Q: The target is the TNT domain-containing protein from Burkholderiaceae.
Target sequence: MAGFGASKTVDVVSEAANSTSTSTAIQTYWPPNSGFFTQPVNQTLEAGTVVSRYGGFYDASGNFVDYGNFVAPADIPYGMRALPPGTDASKPLSVYQVVTPIQNVPTGPASPWFGELGLGTQHQLPLTIQDYLDSGALQLLNRTNPTK
Starting binder, an antibody Fv: VH: QVQLVQSGAEVKKPGASVKVSCKASGYFSKSDRDHWVRQAPGQGLEWMGTINFYLDKTNYAQKFQGRVSMTRDTSTSTVYMELSSLRYEDTAVYYCARSAHGDPLLGPYSDRISLAYWGQGTLVTVSS VL: QSVLTQPASVSGSPGQSITISCTGTSSDVGDYSYISWYQQHPGKAPKLMIYENSIRPSGVSSRFSGSKSGNTASLTISGLQAEDEADYYCFSQYTKKIWVFGGGTKLTVL

Backbone model:
Amino acid sequence: MAGFGASKTVDVVSEAANSTSTSTAIQTYWPPNSGFFTQPVNQTLEAGTVVSRYGGFYDASGNFVDYGNFVAPADIPYGMRALPPGTDASKPLSVYQVVTPIQNVPTGPASPWFGELGLGTQHQLPLTIQDYLDSGALQLLNRTNPTK
Amino acid sequence: QVQLVQSGAEVKKPGASVKVSCKASGYFSKSDRDHWVRQAPGQGLEWMGTINFYLDKTNYAQKFQGRVSMTRDTSTSTVYMELSSLRYEDTAVYYCARSAHGDPLLGPYSDRISLAYWGQGTLVTVSS
Amino acid sequence: QSVLTQPASVSGSPGQSITISCTGTSSDVGDYSYISWYQQHPGKAPKLMIYENSIRPSGVSSRFSGSKSGNTASLTISGLQAEDEADYYCFSQYTKKIWVFGGGTKLTVL
Repeated sequence: MAGFGASKTVDVVSEAANSTSTSTAIQTYWPPNSGFFTQPVNQTLEAGTVVSRYGGFYDASGNFVDYGNFVAPADIPYGMRALPPGTDASKPLSVYQVVTPIQNVPTGPASPWFGELGLGTQHQLPLTIQDYLDSGALQLLNRTNPTK
Repeated sequence: QVQLVQSGAEVKKPGASVKVSCKASGYFSKSDRDHWVRQAPGQGLEWMGTINFYLDKTNYAQKFQGRVSMTRDTSTSTVYMELSSLRYEDTAVYYCARSAHGDPLLGPYSDRISLAYWGQGTLVTVSS
Repeated sequence: QSVLTQPASVSGSPGQSITISCTGTSSDVGDYSYISWYQQHPGKAPKLMIYENSIRPSGVSSRFSGSKSGNTASLTISGLQAEDEADYYCFSQYTKKIWVFGGGTKLTVL
């Protein structure tokens, strides 16, 4: 995806500080409220739960690395995740199974954003994917790397 | 917003140890990481290592392995970097820096480490 | 030791555009490696200018932009101003647990 760099440059904080009570969603690149459409509710992701995310990269030695912390139930369609343009073309899709229950996970529908429908369930994990892979609390089931 | 305030300048003799503190105004999440970066006079930035504040897990650059120790105190929101067996070439300004997720500055979906917040720096001078 | 190569210095006149490069070995600045850029004025802590190759944090002038092509990341400063005179560093993850800075570039505004 060739145009990703130019489209992501946004000055978010200064506009919010100076505006009247208008929607911050229109004037910023990133969705407010950590991308949640409504106030999220904490849930426990029980062992056996299957989630997926678009994210991560490969380091210089070829190891997969992901310091992100947002996942969705594995069956949520891409457009309902409301991710930045080109995410599905540039980021690996990883499917994980929860091995050790993850407590206190803010959960709710994703805001419509980036021209996408949103409203699919998203989970904001307390730690990063890398932290959970290191501890074994998440187990990789499948990874599909992006095509050109 | 996060503010990082470091301890004051130190003068040490070769062979001694120095312990620099970095107190944060707060932490956004359990995934916050603190990094230590040094800069010798007239030189570039050199990454030394990182600590995951909540998990108390560290990773050090090979160059400092065996001489550096990073620790934290959750009750005071403070991290520490201790460098032992000091040499003249360890004279530098030592910075702490923070990466955070869910932070208004970086947005919610980053999957990379970026050093968004920096302490003011601590000069450590190693001299006889 | 840095595996990210930057030119030692670049210069430009007020109003011009300049570009600072950051070139890795074949795997350091690849399709999946991402670069952040830091500005440092003398005696000051570094400031994050660009992350994830091209994204500007809030509060950073739109005159700063970043891009990446192959093994080379680029920081471009348009409308060069005297205050842009500083040192600039690229930063990337080298391995799963190790990060590295480039050697730094001194920008002089003539």
The structures here, and every verdict on binding, come from computation and not from the bench. Residues are numbered sequentially along each chain. Trial 1 makes three replacements in the starting design: heavy L to I at position 106 and S to T at position 110, both in CDR-H3, and light K to Y at position 97, in CDR-L3. What happens?

A: Beforehand, heavy L106 only grazes target W30, heavy S110 only grazes Y67 and G68, and light K97 has no lasting partner. With all three replaced, the modelled interface improves, and this version becomes the running best. Light Y97 now hydrogen-bonds to target D134, and the backbone of heavy I106 bonds to W30. Heavy T110 still makes only light contact. The pose also shifts, bringing heavy Y109 against L83 and F114. The new polar contact at D134 probably helps, but the three replacements can't be separated.

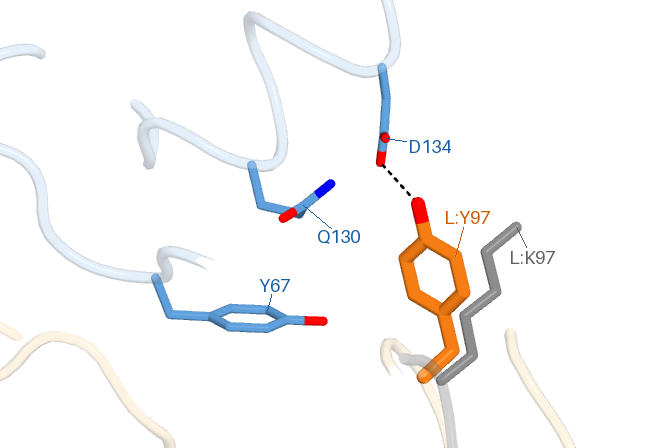
Light K97Y, with the old side chain in gray, the new one in orange and target residues Y67, Q130 and D134 in blue. Only one of the repeated predictions is pictured each time, with dashes for its possible hydrogen bonds; the text follows the consensus of the predictions, so the two can differ.

Q: Trial 2 builds on that: heavy R to M at position 33 in CDR-H1, heavy D to Y at position 111 in CDR-H3, and light Q to Y at position 93 in CDR-L3. What do the old residues do?

A: Heavy R33 pairs with target D131 and lies against Y67. Heavy D111 pairs with K91 and bonds to the backbone of G56, though acidic D66 is close by. Light Q93 rests on F57. The outcome is level: the modelled interface neither improves nor deteriorates, so the running best stays. Heavy M33 keeps Y67 but not the charge pair, heavy Y111 finds no lasting partner, and light Y93 spreads over F57, D59, V65 and Y67. The binder also sits differently on the target, so this trial says little about any single position.

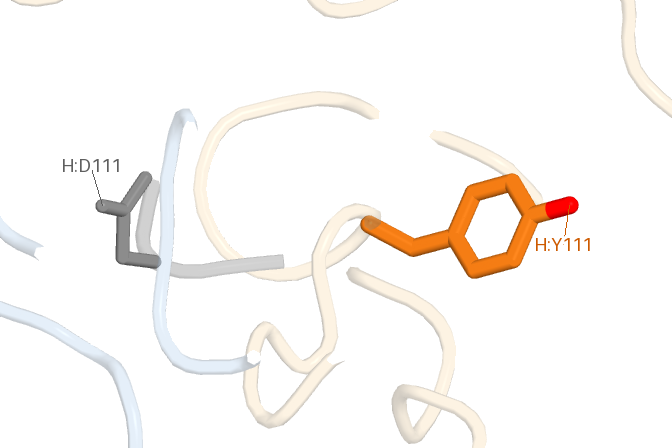
Heavy D111Y, old and new side chains, with no target residue close enough to be drawn.

Q: Trial 3 puts heavy Y for I at position 113, light K for Y at position 32 in CDR-L1, and light K for Y at position 97. Does the light chain accept two lysines?

A: In the running best, heavy I113 rests on target Y67, light Y32 on Y58, and light Y97 bonds to D134. With the replacements, the modelled interface deteriorates sharply, and none is kept. Heavy Y113 actually gains F57, and light K32 still reaches Y58. Light K97, however, has no stable partner, despite the acidic residue nearby. Losing the D134 bond is a likely contributor, though the contacts don't fully explain so large a drop.

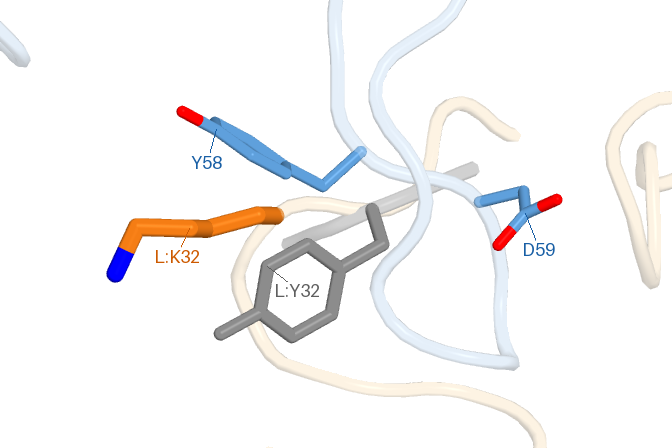
Light Y32K beside target residues Y58 and D59.

Q: Trial 4 returns to light position 97, this time Y to I, together with light T to I at position 95. Can greasy side chains serve here?

A: Light T95 only grazes target D59, while light Y97 holds its hydrogen bond to D134. The modelled interface deteriorates by a large margin again, and the running best is unchanged. Light I95 lightly touches D59 and S61, and light I97 merely grazes Y67. Isoleucine's side chain can't hydrogen-bond to D134, which probably matters, although position 95 changed too.

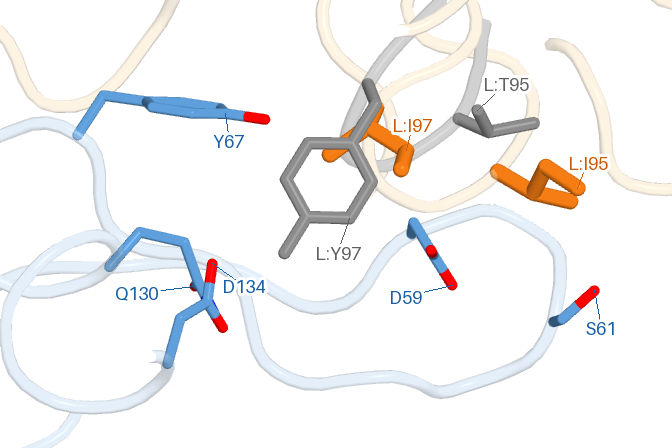
Light Y97I and T95I, with target residues D59, S61, Y67, Q130 and D134.

Q: Trial 5 turns to the heavy chain: S to A at position 31 in CDR-H1, and R to S at position 112 in CDR-H3. What is being given up?

A: Heavy S31 pairs backbone to backbone with target P126 and rests on L127. Heavy R112 lies against F57, but its positive charge sits close to that of K91. Here the modelled interface improves greatly, and both replacements join the running best. Heavy A31 keeps L127, and heavy S112 keeps F57. Neighboring heavy D111 now pairs with R53 as well as K91. Removing a positive charge beside K91 plausibly eases repulsion, but the share owed to A31 is unknown.

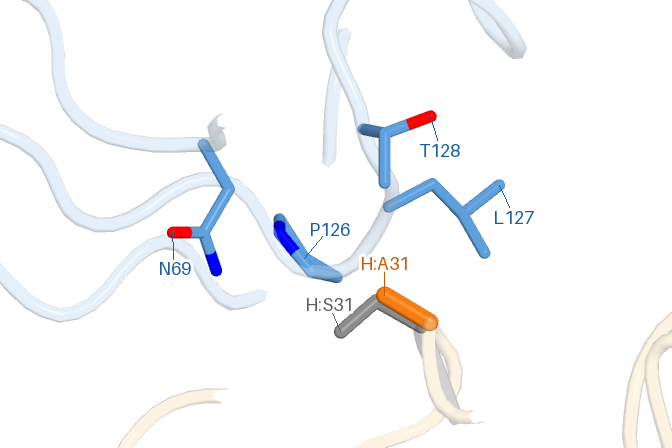
Heavy S31A near target residues N69, P126, L127 and T128.

Q: Trial 6 keeps those gains and replaces light S with R at position 27, in CDR-L1, and light Y with W at position 94, in CDR-L3. Both are much bulkier or more charged. Do they fit?

A: Light S27 bonds to the backbone of target A60 and rests against it, and light Y94 pairs with A60 through its backbone. The modelled interface holds steady, so neither replacement is carried forward. Light R27 loses its contacts, while light W94 covers A60 and makes backbone bonds to S61. Light Q93 gains D59, A60 and V65, but light Y51 lets go of W30. Gains and losses may simply offset one another.

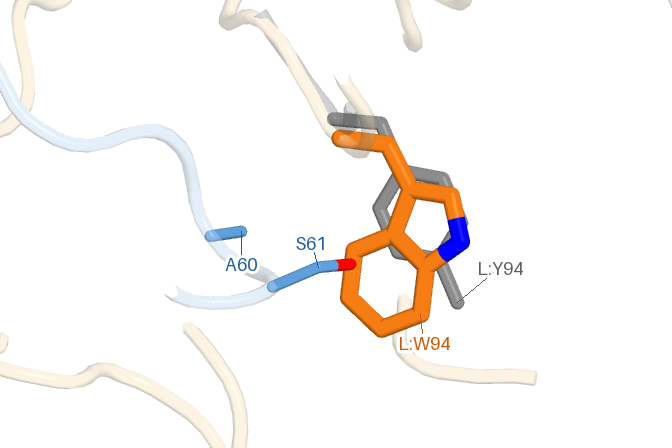
Light Y94W against target residues A60 and S61.

Q: Trial 7 tries light S to L at position 58, in CDR-L2, and light Y to N at position 97. Is asparagine too small for that spot?

A: Light S58 has no regular target contact, and light Y97 both bonds to D134 and rests against it. This time the modelled interface is essentially unchanged, leaving the running best in place. Light L58 only brushes V12 and V13. Light N97 keeps a hydrogen bond to D134 and adds bonds to Y67. Asparagine is small but polar, which probably explains why it copes where isoleucine was part of a large loss.

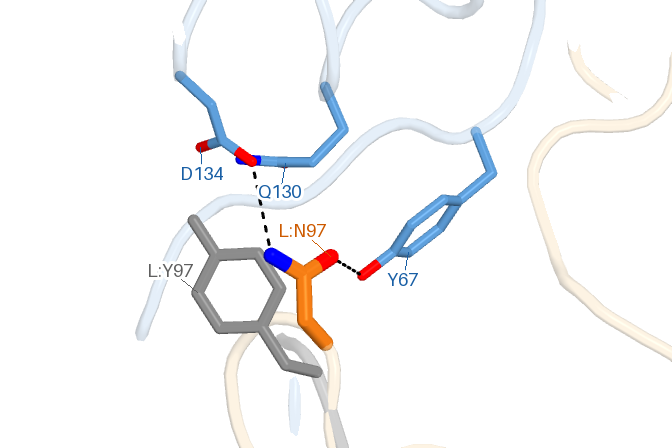
Light Y97N with target residues Y67, Q130 and D134.

Q: Trial 8 replaces heavy D with P at position 111 and, more mildly, light I with V at position 55 in CDR-L2. What rides on the aspartate?

A: Heavy D111 pairs with target R53 and K91, bonds to the backbone of G56, and shares a backbone pairing with Y67. Light I55 rests on W30. After the change, the modelled interface deteriorates severely, and the running best stands. Heavy P111 merely skims Y67 and G68, and light V55 has a weaker hold on W30. Proline carries no charge to offer the two basic residues, the likeliest reason, though valine's part isn't isolated.

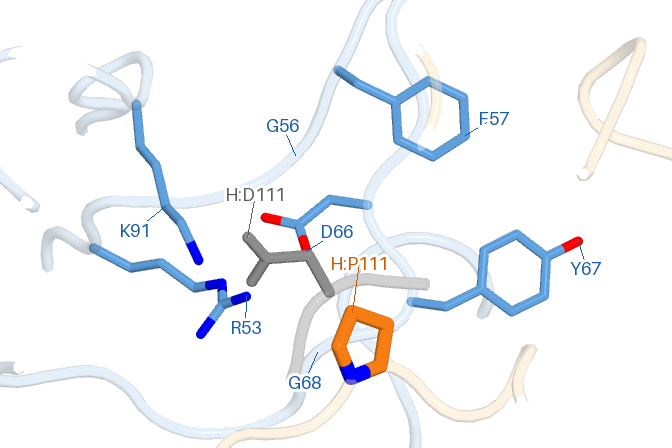
Heavy D111P among target residues R53, G56, F57, D66, Y67, G68 and K91.

Q: Trial 9 tests light position 55 again, I to N, with light T to S at position 95. Does a polar residue work against W30?

A: Light I55 lies on target W30, and light T95 lightly touches D59 and S61. No real change follows: the modelled interface stays level, and neither replacement is kept. Light N55 loses W30, and light S95 still makes only passing contact. Elsewhere, light Q93 gains D59, A60 and Y67, while light K96 loses N63 and its backbone bond to Y67. The contact with W30 at position 55 therefore looks useful at most, not essential.

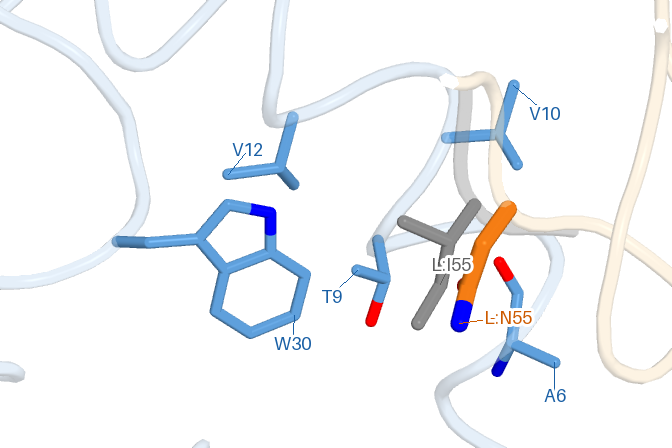
Light I55N and the nearby target residues, including W30, V10 and V12.

Q: Trial 10 changes heavy Y to F at position 109, at the tip of the CDR-H3 contact, and light Q to H at position 93. Does the lost hydroxyl matter?

A: Heavy Y109 lies on target W30, P31 and F70 and hydrogen-bonds to Q122. Light Q93 rests on F57. The modelled interface comes out about even, so the running best is retained. Heavy F109 keeps all three neighbors and adds L83, but loses Q122. Light H93 reaches F57, V65 and Y67, with a bond to Y67. The aromatic ring seems to count for more than the hydroxyl, although the new histidine contacts could be masking a cost.

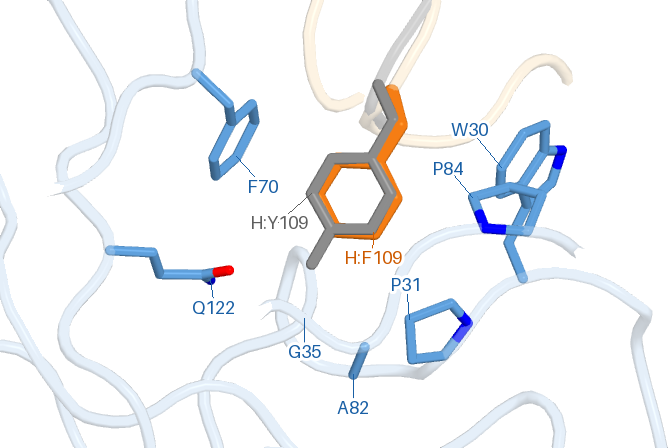
Heavy Y109F with target residues W30, P31, G35, F70, A82, P84 and Q122.

Q: Trial 11 pairs heavy I to L at position 106 with light Q to E at position 93. Is a negative charge welcome there?

A: Heavy I106 bonds to target W30 through its backbone, and light Q93 rests on F57. Once more the modelled interface barely moves, and the running best remains. Heavy L106 preserves the backbone bond. Light E93 touches F57, D59, V65 and Y67 and bonds to Y67, but its charge sits near that of D59. That repulsion may cancel what the added contacts bring.

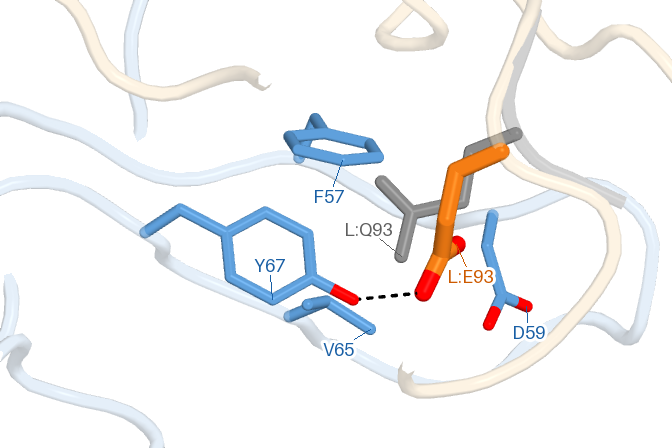
Light Q93E with target residues F57, D59, V65 and Y67.

Q: Trial 12 cuts light Y32 down to A and replaces light R with D at position 56, in CDR-L2. How much does that tyrosine hold?

A: Light Y32 spans target F57, Y58 and P146 and bonds to the backbone of P146. Light R56 has no lasting contact. Even so, the modelled interface shows no clear change, and the running best is kept. Light A32 only grazes F57 and Y58, and light D56 remains without a partner. The contacts don't explain why so much can be lost at so little predicted cost.

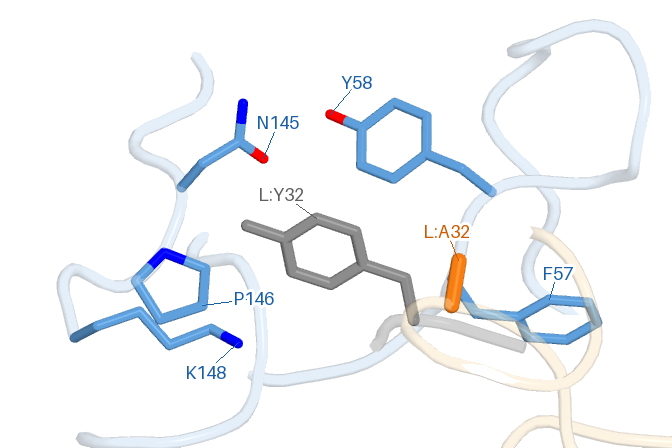
Light Y32A with target residues F57, Y58, N145, P146 and K148.

Q: Trial 13 replaces heavy P with I at position 108, in CDR-H3, and light Y with H at position 97. Do both spots have some latitude?

A: Heavy P108 lies against target W30, S34 and F70, and light Y97 bonds to D134. The modelled interface stays on par with the running best, which is therefore not replaced. Heavy I108 keeps S34 and F70 and exchanges W30 for P31. Light H97 keeps D134 and adds bonds to Y67. Both newcomers preserve the general character of the old contact, greasy at 108 and polar at 97.

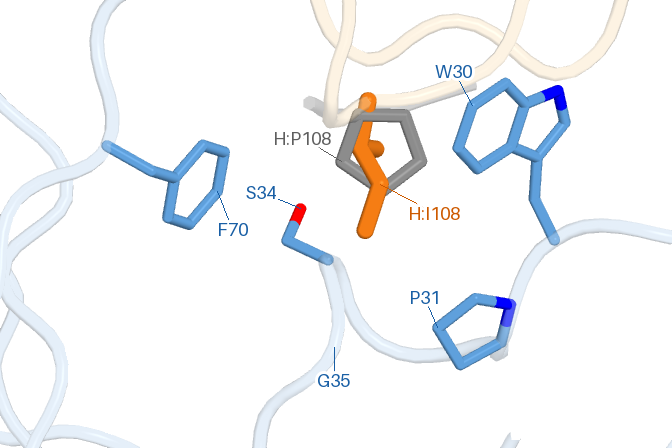
Heavy P108I with target residues W30, P31, S34, G35 and F70.

Q: Trial 14 has three replacements: heavy H to P at position 101, heavy Y to F at position 109, and light S to E at position 33. What does the histidine do?

A: Heavy H101 bonds to the backbone of target Y67. Heavy Y109 covers W30, P31 and F70 and bonds to Q122, while light S33 just touches F57 and Y58. The verdict is a draw: the modelled interface is neither clearly better nor worse, and nothing carries over. Heavy P101 moves onto N69, heavy F109 keeps W30 and P31 and gains L83, and light E33 rests on F57. Neither the histidine's bond nor the tyrosine's hydroxyl appears indispensable.

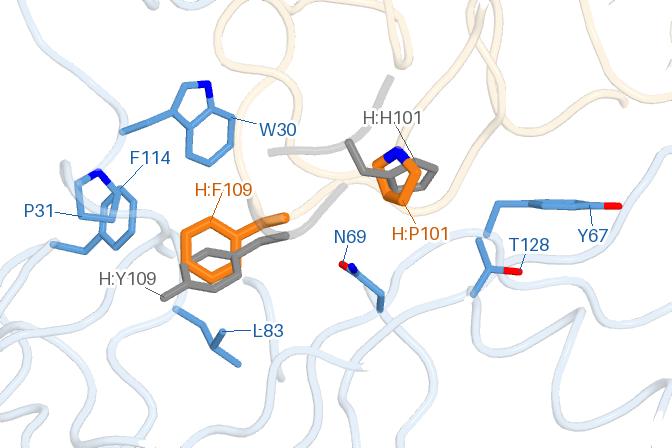
Heavy Y109F and H101P, with target residues W30, P31, Y67, N69, L83, F114 and T128.

Q: Trial 15 brings in two aromatics: heavy R to W at position 33 and light K to Y at position 96, in CDR-L3. Does this sticky surface welcome them?

A: Heavy R33 only grazes target Y67 and D131 at this stage. Light K96 bonds through its backbone to D59 and Y67 and lies against N63 and V65. The modelled interface deteriorates heavily, so the running best survives. Heavy W33 barely meets D131. Light Y96 keeps N63 and V65 and adds Q130, but both backbone bonds disappear, as do contacts from heavy K30 and light I55. Those lost bonds are a probable cause, but the two replacements can't be told apart.

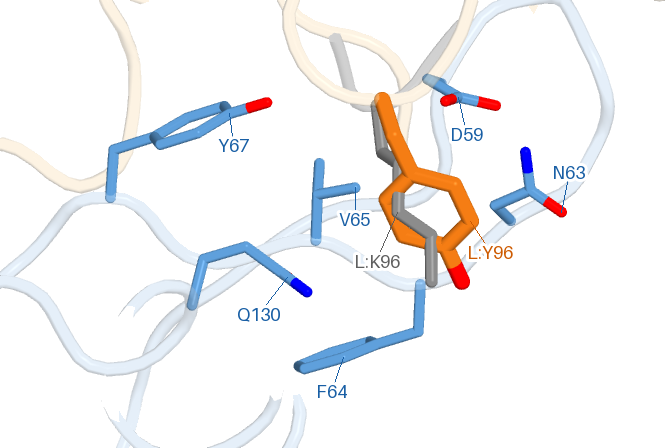
Light K96Y with target residues D59, N63, F64, V65, Y67 and Q130.

Q: Trial 16 alters three heavy positions facing the same patch: K to V at 30, A to Q at 31, and L to V at 55 in CDR-H2. What is at stake?

A: Heavy K30 lies on target P126, A31 on L127, and L55 on L127 and D131. With all three changed, the modelled interface deteriorates, plainly though not drastically, and the running best holds. Heavy Q31 gains a bond to N69, but V30 and V55 make only slight contact. Shorter side chains probably cover this patch less well, and heavy P108 also loses S34 and F70 as the pose shifts.

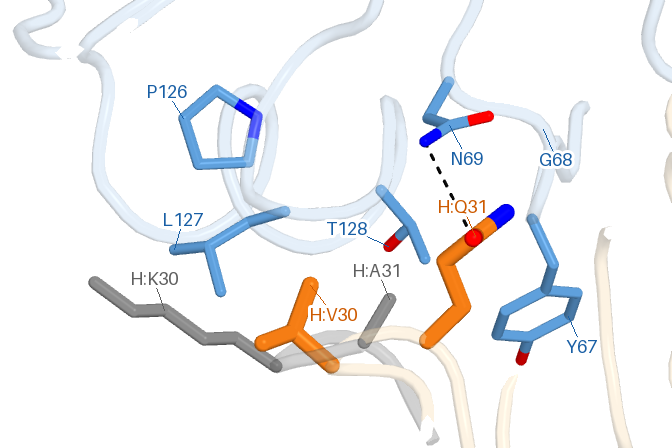
Heavy A31Q and K30V with target residues Y67, G68, N69, P126, L127 and T128.

Q: Trial 17 takes up heavy H to P at position 101 again, now with light Y to L at position 94. What changes this time?

A: Heavy H101 bonds to the backbone of target Y67, and light Y94 pairs with A60 through its backbone. The modelled interface improves, and both replacements enter the running best. Their own contacts are modest: heavy P101 skims Y67, N69 and T128, and light L94 skims D59 and A60. Elsewhere, heavy T110 settles on W30 and light I55 reaches Y29. The contacts don't clearly explain the gain, and since P101 made no difference in trial 14's company, it can't be given sole credit.

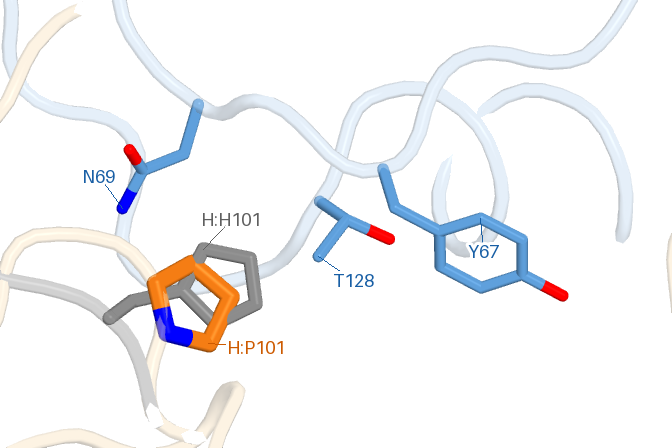
Heavy H101P with target residues Y67, N69 and T128.

Q: Which design finishes as the overall best?

A: The one from trial 17, whose modelled interface is far better than the starting design's. It carries heavy A31, P101, I106, T110 and S112, and light L94 and Y97.
Final design: VH: QVQLVQSGAEVKKPGASVKVSCKASGYFSKADRDHWVRQAPGQGLEWMGTINFYLDKTNYAQKFQGRVSMTRDTSTSTVYMELSSLRYEDTAVYYCARSAPGDPLIGPYTDSISLAYWGQGTLVTVSS VL: QSVLTQPASVSGSPGQSITISCTGTSSDVGDYSYISWYQQHPGKAPKLMIYENSIRPSGVSSRFSGSKSGNTASLTISGLQAEDEADYYCFSQLTKYIWVFGGGTKLTVL

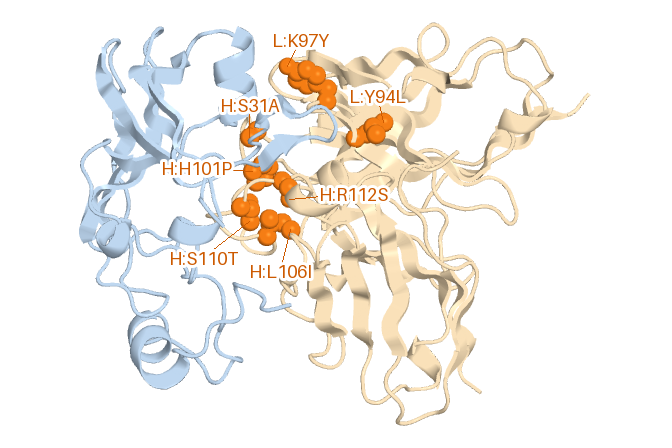
The whole final complex, target in pale blue and binder in pale orange, with side chains that differ from the start as orange spheres.

Q: What, then, does this target want from a binder?

A: The predictions favor an acid at heavy 111, between target R53 and K91. Proline there accompanies a severe loss, although tyrosine held level in a different pose. Next door at 112, small, uncharged serine looks preferable to arginine beside K91, though it was tried only alongside A31.

Heavy 108 and 109 carry the greasy contact with W30, P31 and F70. Proline or isoleucine suits 108, and an aromatic suits 109, with or without its hydroxyl. At heavy 30, 31 and 55, the predictions favor keeping lysine, alanine and leucine against P126 and L127, since changing all three together costs binding in the model.

On the light chain, position 97 wants a polar side chain that can bond to D134. Tyrosine, asparagine and histidine all keep that bond, while lysine and isoleucine lose it in trials that fall sharply. Lysine at 96 is best left alone, with the caution that its replacement came with tryptophan at heavy 33. Light 93 is forgiving, and light 32 and 55 tolerate at least one trimmed or polar substitute.

The things to avoid are extra positive charge near K91, loss of the acid facing R53 and K91, and a side chain at light 97 that leaves D134 without a partner.